Binder Design Against a DJ-1/PfpI Family Protein, Edit by Edit

The target is a DJ-1/PfpI family protein from Alphaproteobacteria.

Target sequence: MPHKVLIFIFPGFELLDATGPASAFGVANHVLTERGEQPFYTVEMISPVGGPVQSSSGIAVETHALSPVRPANTLLIAGAEAENLEAVISEPAVRWLPQYVQAAERFGSVCAGTFILAALGLVDGKRVATHWRACGPLAELYPSVEVDRDSVYVVDGKIWTSAGVTTGIDMTLAMIGSDLDGVIASEVAKHLVVYARRPGYQSQFSPLLRAQAKAYPSGMSRLALSEANR

Starting binder, a minibinder: MSEEKRRRLRAIREAAEQNGGDEEEAARYVAEILRILRELPPEDKLLREMRAVIEKMMREGKTSLEILENILRRLRTYDAYFLG

Backbone model:
């Protein structure tokens, strides 16, 4: 039986929050077929009422509705800017999400999507990550939630939460490693990097990012200060 | 959070921020906020968290000034993050 992945999106969602993980799962299937093995994942986008859902970038993605509930192995929640999170939390249809969570082996969020989980009471007493701009507000508004301000993603039992948009891909690679193995996860990471980088790009990129952070430390955000102290 | 409850809580926040803050005035504002929060629909998690925090601080013997400041900070955080 394939491992069914559902990614919840809504009007104004951050496109990469959903498509980054979707692409990583898709590449895992490609790696498996190159090895003569069967695809392992199926990936679908779901939304409150179904149909096309427009991202904040202007690209629309086709979705199925939350109702009726069709159980999945993994549920991931995309994030958005605060006004779009507030809007979706108010949608009556999102009250179906707890049933998906109850049935899933694993669930989680990317970026500020953690707010949706908190608003539904799905992460009470749990350690979570979220977007750095959301950490303060999430901790203040949902004090029963333990917000990890330092990690790029957090795993607490069956709950997986990623802080940043691109770290949703890192979290997904960890899921693939757990579901299949580390060799496949490494091959997926290699395919994603090769498709995104020119030769020689990777070694230069890491020292450059570190140098940029050190060059402008004054007035740094809490997240930037946390990165600087690692 | 319903728009009606949001408006009522904002009005209390604005009044509380203008009137300085002795303990007796703070107690009246906390009591008014608790009345509003008692009317919660079951699904309003955010307001239930606020009520739970207030009740916890009362059990811990916090002053009304401390409780009110906690409430006002949370309302400011909500407005700043979600409403701009």
């Amino acid at each position: 039986m394939p491992h069914k992945v559902l990614i919840f999106i809504f009007p104004g969602f951050e496109l990469l929050d959903a498509t980054g993980p979707a692409s990583a799962f898709g590449v895992a299937n490609h790696v498996l077929t190159e090895r003569g093995e069967q695809p392992f994942y199926t990936v679908e986008m779901i939304s409150p009422v179904g149909g096309p859902v427009q991202s904040s970038s202007g690209i629309a993605v086709e979705t199925h509705a939350l109702s009726p509930v069709r159980p999945a192995n993994t549920l991931l929640i995309a994030g958005a800017e605060a006004e779009n999170l507030e809007a979706v939390i108010s949608e009556p249809a999102v009250r179906w999400l707890p049933q998906y969570v109850q049935a899933a082996e694993r669930f989680g969020s990317v970026c500020a999507g953690t707010f949706i989980l908190a608003a539904l009471g799905l992460v009470d007493g749990k350690r979570v990550a979220t977007h750095w701009r959301a950490c303060g507000p999430l901790a203040e508004l949902y004090p029963s939630v333990e917000v990890d301000r330092d990690s790029v993603y957090v795993v607490d039992g069956k709950i997986w939460t990623s802080a940043g948009v691109t770290t949703g891909i890192d979290m997904t690679l960890a899921m693939i490693g757990s579901d299949l193995d580390g060799v496949i996860a490494s091959e997926v990471a290699k395919h994603l990097v090769v498709y995104a980088r020119r030769p020689g790009y990777q070694s230069q990129f890491s020292p450059l990012l570190r140098a940029q952070a050190k060059a402008y430390p004054s007035g740094m955000s809490r997240l930037a200060l946390s990165e600087a102290n690692r | 959070m319903s728009e009606e409850k949001r408006r009522r809580l904002r009005a209390i926040r604005e009044a509380a921020e203008q009137n300085g803050g002795d303990e007796e005035e703070a107690a009246r504002y906390v009591a008014e906020i608790l009345r509003i929060l008692r009317e919660l629909p079951p699904e309003d998690k955010l307001l239930r968290e606020m009520r739970a925090v207030i009740e916890k601080m009362m059990r811990e013997g916090k002053t009304s000034l401390e409780i009110l400041e906690n409430i006002l900070r949370r309302l400011r955080t909500y407005d700043a993050y979600f409403l701009g």

Every structure and every binding effect described here was computed; nothing was measured in a laboratory.

1. The first mutant carried four edits to the starting design, which served as the first template: L46A, E49Y, R73Y and F82L. On binder helix 3, L46 packed against the target's L141 and Y142, while E49 touched Y142 and P143, hydrogen-bonded to S144 and sat near the like-charged D124. On helix 4, R73 formed a salt bridge with the target's E140, and F82 packed on A82, E86 and F115. The interaction between the target and this variant was predicted to suffer badly, so the template stayed as it was. No reliable modelled pose came back, so there were no new contacts to read. Losing nonpolar bulk at 46 and the positive charge at 73 may both have hurt, but the edits were not separated.

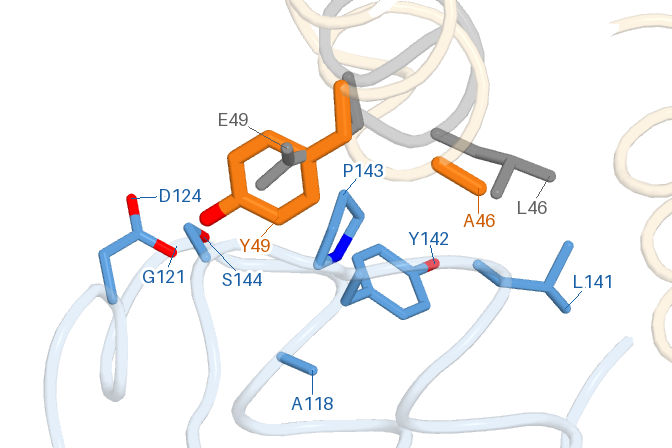
Close-up of L46A and E49Y, laid onto the earlier design's pose, with old side chains gray, new ones orange and target residues, including L141, Y142 and S144, blue. The close-ups each come from a single predicted structure, whose polar contacts are dashed; a bond that most other predictions lack is treated as absent in the text.

2. The next mutant combined R74K and Y81F, both on helix 4. R74 hydrogen-bonded to the backbone of the target's E140 and L141 and packed on E140 and P143. Y81 sat among A82, F115, A134 and P137. Judged against the template, this variant's predicted hold on the target was firmer, and both edits were carried forward. K74 kept the hydrogen bond to E140's backbone and gained a salt bridge with that residue, but gave up L141 and P143. F81 kept all four of its neighbors, while the binder's E43 lost its contact with R95. A plausible reason is that phenylalanine, having no hydroxyl, suited those nonpolar surroundings better.

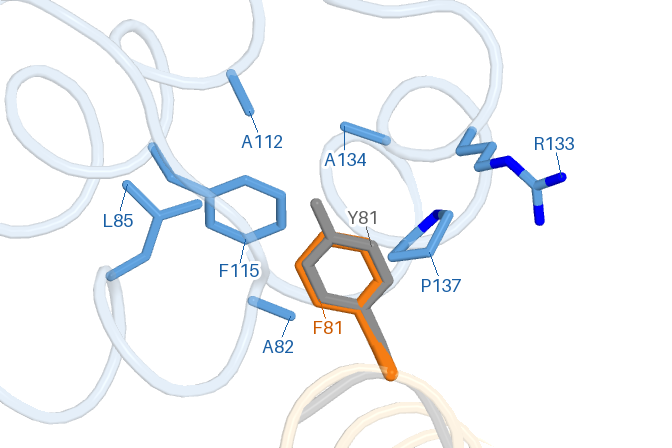
Close-up of Y81F beside the target's A82, F115, A134 and P137.

3. Three edits followed: E3R on helix 1, E43N in a loop and K45H on helix 3. Neither E3 nor E43 had a steady target contact in the template. K45 packed on the target's A119, G121 and Y142 and made a salt bridge with D124. On the matter of E3R, E43N and K45H together, binding was predicted to improve, and all three were kept. H45 still touched G121 and Y142 and replaced the salt bridge with a hydrogen bond to D124. N43 grazed R95, and R3 reached nothing steadily. Elsewhere, the binder's V53 picked up P143 as E49 let it go. These contacts do not clearly explain the gain.

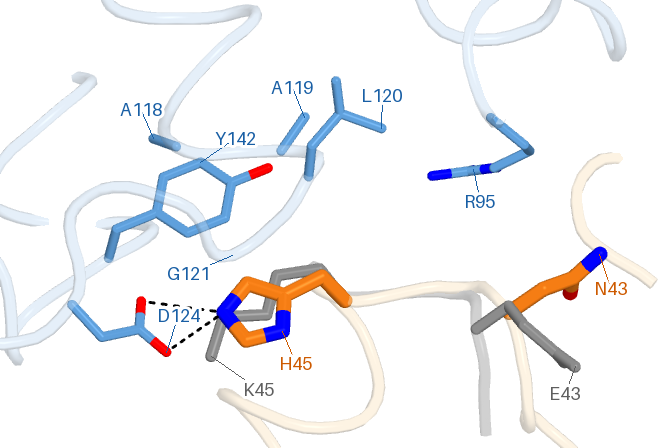
Close-up of K45H and E43N near the target's R95, G121, D124 and Y142.

4. This mutant held L46I, Y78F and F82L. L46 still packed on the target's L141 and Y142, and F82 on A82, E86 and F115. Y78, on helix 4, touched L141 and hydrogen-bonded to E86. If you made these three edits in this binder, predicted binding to the target went down sharply, and the template was retained. The model gave no dependable pose. One likely cost was the tyrosine's hydroxyl, since phenylalanine cannot hydrogen-bond to E86 through its side chain; the other two edits may have contributed.

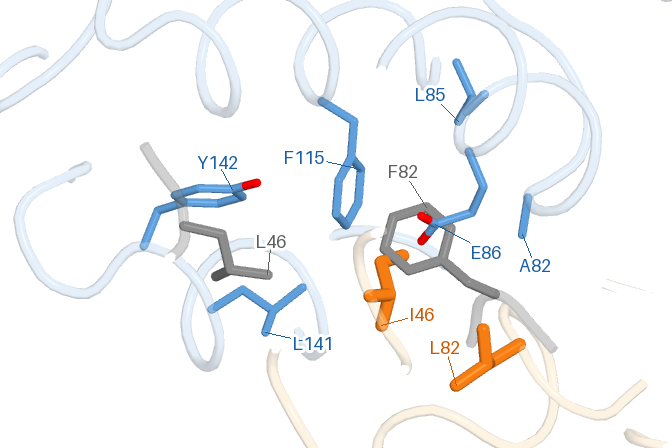
Close-up of L46I and F82L near the target's L141, Y142, A82, E86 and F115.

5. E49S and K74Y were tried together. E49 hydrogen-bonded to the target's S144 and remained close to D124, while K74 held E140 by a salt bridge, by packing and by a hydrogen bond to its backbone. Annotation for E49S with K74Y: probably a much worse binder, by prediction. The template did not change. S49 now hydrogen-bonded to the backbone of L141, as did Y74, which also packed on E140 and L141. The binder's T77 gained a hydrogen bond to E140 and contact with L141, but R73 no longer packed on E140. The likeliest loss was charge: tyrosine cannot replace lysine's salt bridge with E140.

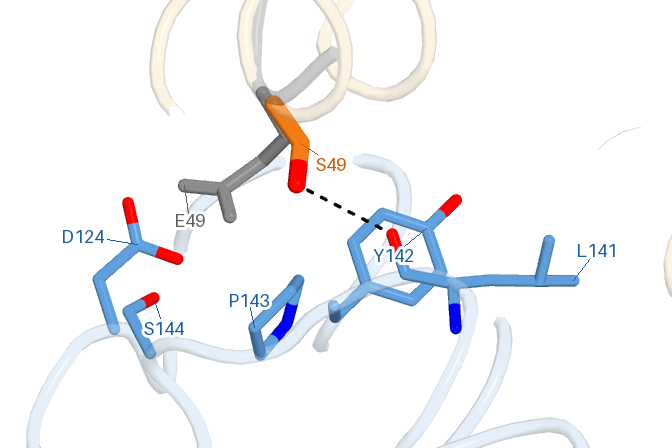
Close-up of E49S near the target's D124, L141 and S144.

6. Here the edits were N43Q and K74E. N43 only grazed the target's R95, whereas K74 made the salt bridge and backbone hydrogen bond at E140. With N43Q and K74E, the hold of the binder on the target was predicted to loosen greatly, and neither edit was kept. The modelled pose was too uncertain to interpret. Placing a glutamate opposite the target's glutamate probably turned attraction into repulsion, although N43Q cannot be ruled out as a contributor.

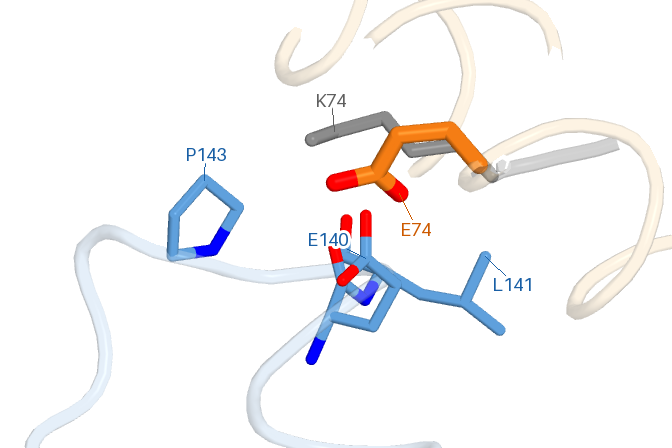
Close-up of K74E, laid onto the earlier design's pose, near the target's E140, L141 and P143.

7. L46W, V53Y and K74L came next. L46 packed on the target's L141 and Y142, V53 on P143, and K74 on E140 with its salt bridge and backbone hydrogen bond. The interaction between the target and this variant was predicted to suffer severely, leaving the template in place. W46 kept both neighbors and added a hydrogen bond to the backbone of L141, yet Y53 found no steady contact and L74 merely packed on E140. T77 gained contacts with E140 and L141, while E49 lost its hydrogen bond to S144. Leucine's lack of charge at 74 is a reasonable suspect, though not an isolated one.

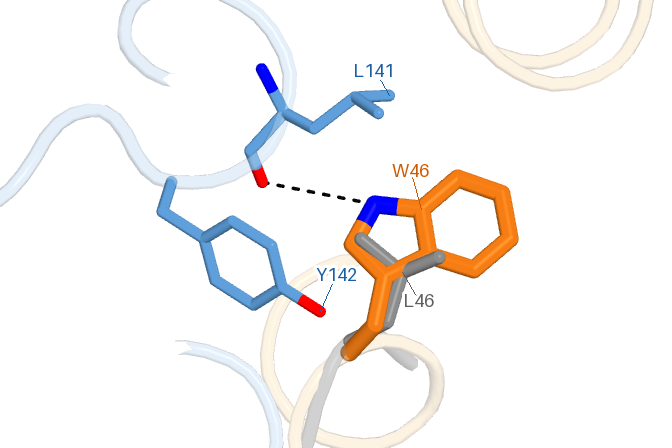
Close-up of L46W against the target's L141 and Y142.

8. The pair V53F and R73D followed. V53 packed on the target's P143, and R73 both packed on E140 and formed a salt bridge with it. Judged against the template, this variant's hold on the target was predicted to be far looser, and the edits were dropped. No trustworthy pose was available. Aspartate at 73 would put a negative charge near E140, which likely repelled it; the share due to V53F is unknown.

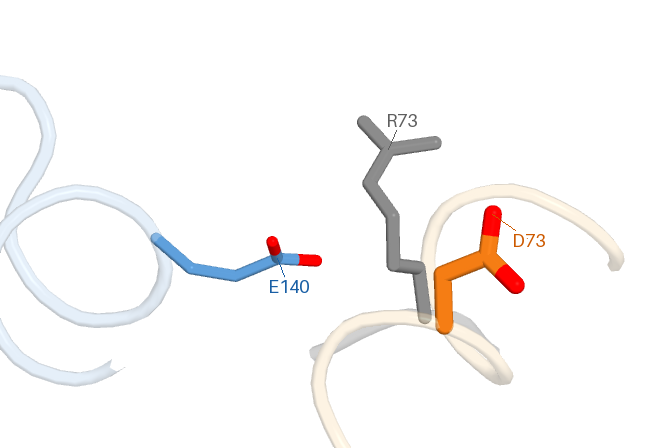
Close-up of R73D near the target's E140.

9. Three helix 4 edits were combined: K74I, T77D and F82L. K74 had its charged and backbone contacts with the target's E140, T77 packed on P137 and E140, and F82 on A82, E86 and F115. On the matter of these edits, binding was predicted to suffer heavily, and the template stood. Again, no pose could be relied upon. The mutant swapped a positive charge for a neutral side chain and added a negative one, both probably unfavorable beside E140.

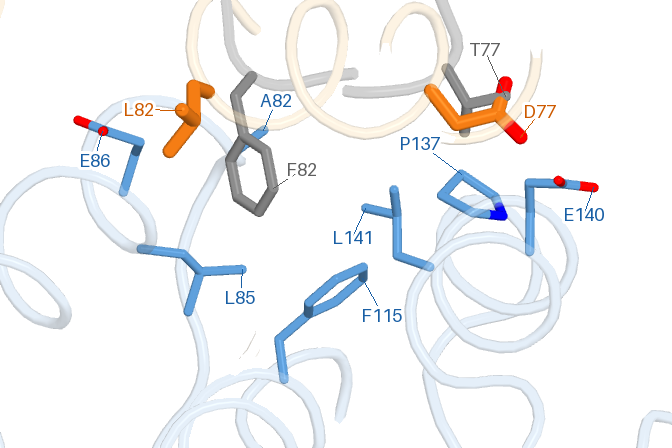
Close-up of T77D and F82L, laid onto the earlier design's pose, near the target's E140, P137, A82 and F115.

10. N70S, K74R and F82I were the next edits. N70 made only slight contact with the target's E140, K74 held that same residue, and F82 packed on A82, E86 and F115. If you made these edits in this binder, predicted binding to the target went down by a wide margin, and none was carried forward. The pose was not modelled with confidence. K74R preserved the charge, so charge loss there cannot be the cause; replacing aromatic F82 with isoleucine may have mattered more.

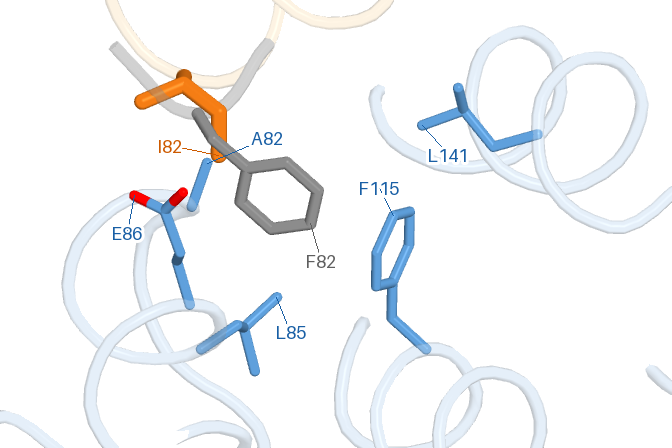
Close-up of F82I near the target's A82, E86 and F115.

11. This mutant took N43L, V53R, F81V and F82W. N43 grazed the target's R95, V53 packed on P143, F81 sat among A82, F115, A134 and P137, and F82 met A82, E86 and F115. Annotation for the four edits: probably a far worse binder, according to the prediction. The template was unchanged. With no dependable pose, individual effects could not be read. Valine's smaller, nonaromatic side chain probably filled the space at 81 less well, while tryptophan at 82 may have been too large.

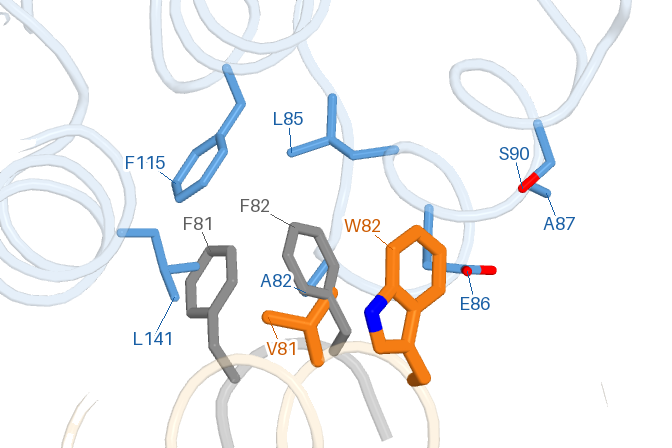
Close-up of F81V and F82W, laid onto the earlier design's pose, near the target's A82, E86 and F115.

12. R6E, L46F, V53A and R73H were made together. R6, on helix 1, had a salt bridge with the target's E86; L46 packed on L141 and Y142, V53 on P143, and R73 paired with E140. With these edits, the hold of the binder on the target was predicted to loosen, and the template was kept. F46 retained both of its neighbors, but E6 and A53 had no steady contact, and H73 packed on E140 without the salt bridge. T77 gained contact with L141. The loss of two salt bridges offers a likely explanation.

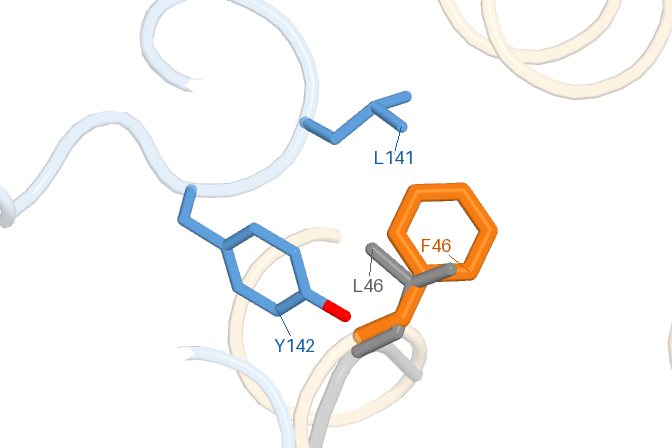
Close-up of L46F against the target's L141 and Y142.

13. The edits were R7K, R8L and R10E on helix 1, plus L83K near the end of helix 4. None of the four original residues had a steady target contact. The interaction between the target and this variant was predicted to benefit, and all four edits were carried forward. K83 packed on the target's E86 and formed a salt bridge with it, while the helix 1 replacements still touched nothing steadily. The binder's P41 and Y78 gained packing on E86, and P42 on S90; V53 lost P143. The new opposite-charge pairing at E86 is the likeliest help, though it was not tested alone.

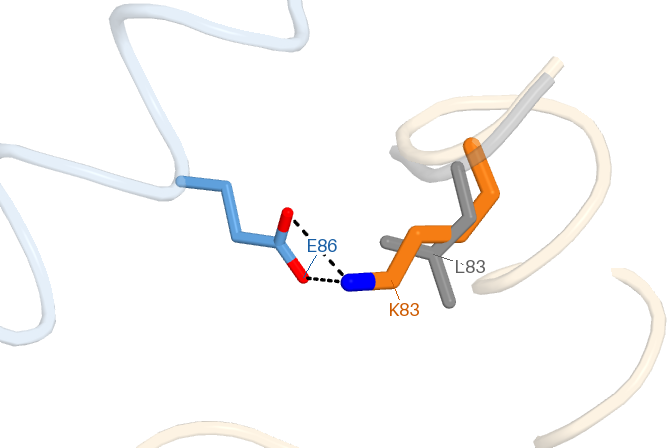
Close-up of L83K beside the target's E86.

14. P41I, P42M and L46W were then tried. In the loop, P41 packed on the target's E86 and P42 on S90; L46 packed on L141 and Y142. Judged against the template, this variant's hold on the target was predicted to be much looser, so it was set aside. I41 made only faint contact with E86, and M42 made none that was steady. W46 kept its neighbors and hydrogen-bonded to L141's backbone, but E49 lost Y142 and K74 lost its hydrogen bond to E140's backbone. The weakened loop and lysine contacts probably outweighed what tryptophan gained.

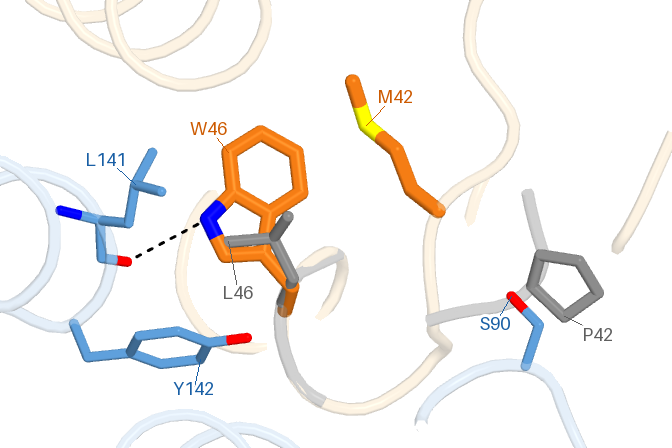
Close-up of P42M and L46W near the target's S90, L141 and Y142.

15. The last mutant had P42K, N43K, E49W and F82Y. P42 packed on the target's S90, N43 on I89, and F82 on A82, E86 and F115. E49 touched Y142, hydrogen-bonded to S144 and lay near D124. On the matter of these four edits, binding was predicted to suffer greatly, and the template remained. No pose was reliable enough to show what replaced the old contacts. Tryptophan's bulk at 49 and the added hydroxyl at 82 are possible causes, but the result does not separate them.

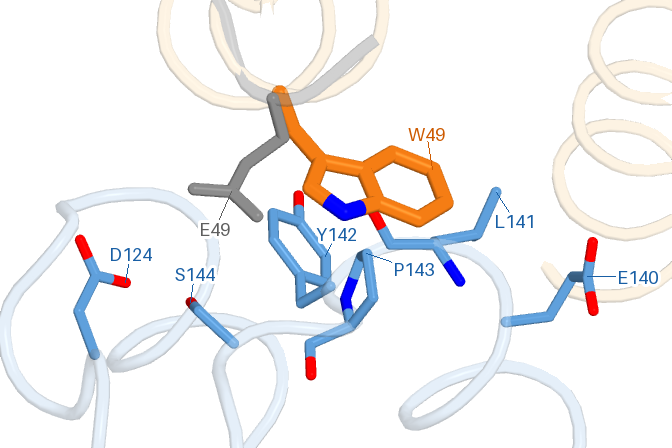
Close-up of E49W, laid onto the earlier design's pose, near the target's D124, Y142 and S144.

The overall best was the mutant from trial 13, predicted to bind far better than the starting design. It combines R74K, Y81F, E3R, E43N, K45H, R7K, R8L, R10E and L83K.

Final binder: MSREKRKLLEAIREAAEQNGGDEEEAARYVAEILRILRELPPNDHLLREMRAVIEKMMREGKTSLEILENILRKLRTYDAFFKG

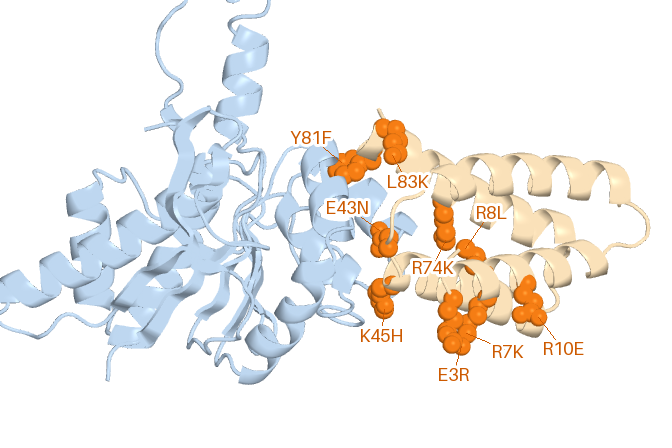
The whole final complex, with the target pale blue, the binder pale orange and the side chains that differ from the start shown as orange spheres.

What this target wants from a binder, as far as the predictions go, is a nonpolar core flanked by positive charge. They favor phenylalanine at binder positions 81 and 82, facing the target's A82 and F115, and leucine at 46 against L141 and Y142. Every replacement tried at 82 or 46 came in a mutant that fared worse, even when the new side chain was also nonpolar. Positive side chains at 73, 74 and 83 suit the target's E140 and E86, and the predictions advise against acidic ones at 73 and 74. Charge alone is not sufficient, since a mutant containing K74R also lost ground. Tyrosine at 78 is worth keeping for its hydrogen bond to E86, and histidine at 45 for its bond to D124. Glutamate at 49 is best left alone despite the nearby D124, because each mutant that replaced it did worse. In the loop, keeping P41, P42 and N43 is the safer choice. Most of these edits were tested in groups, so each lesson about a single position remains tentative.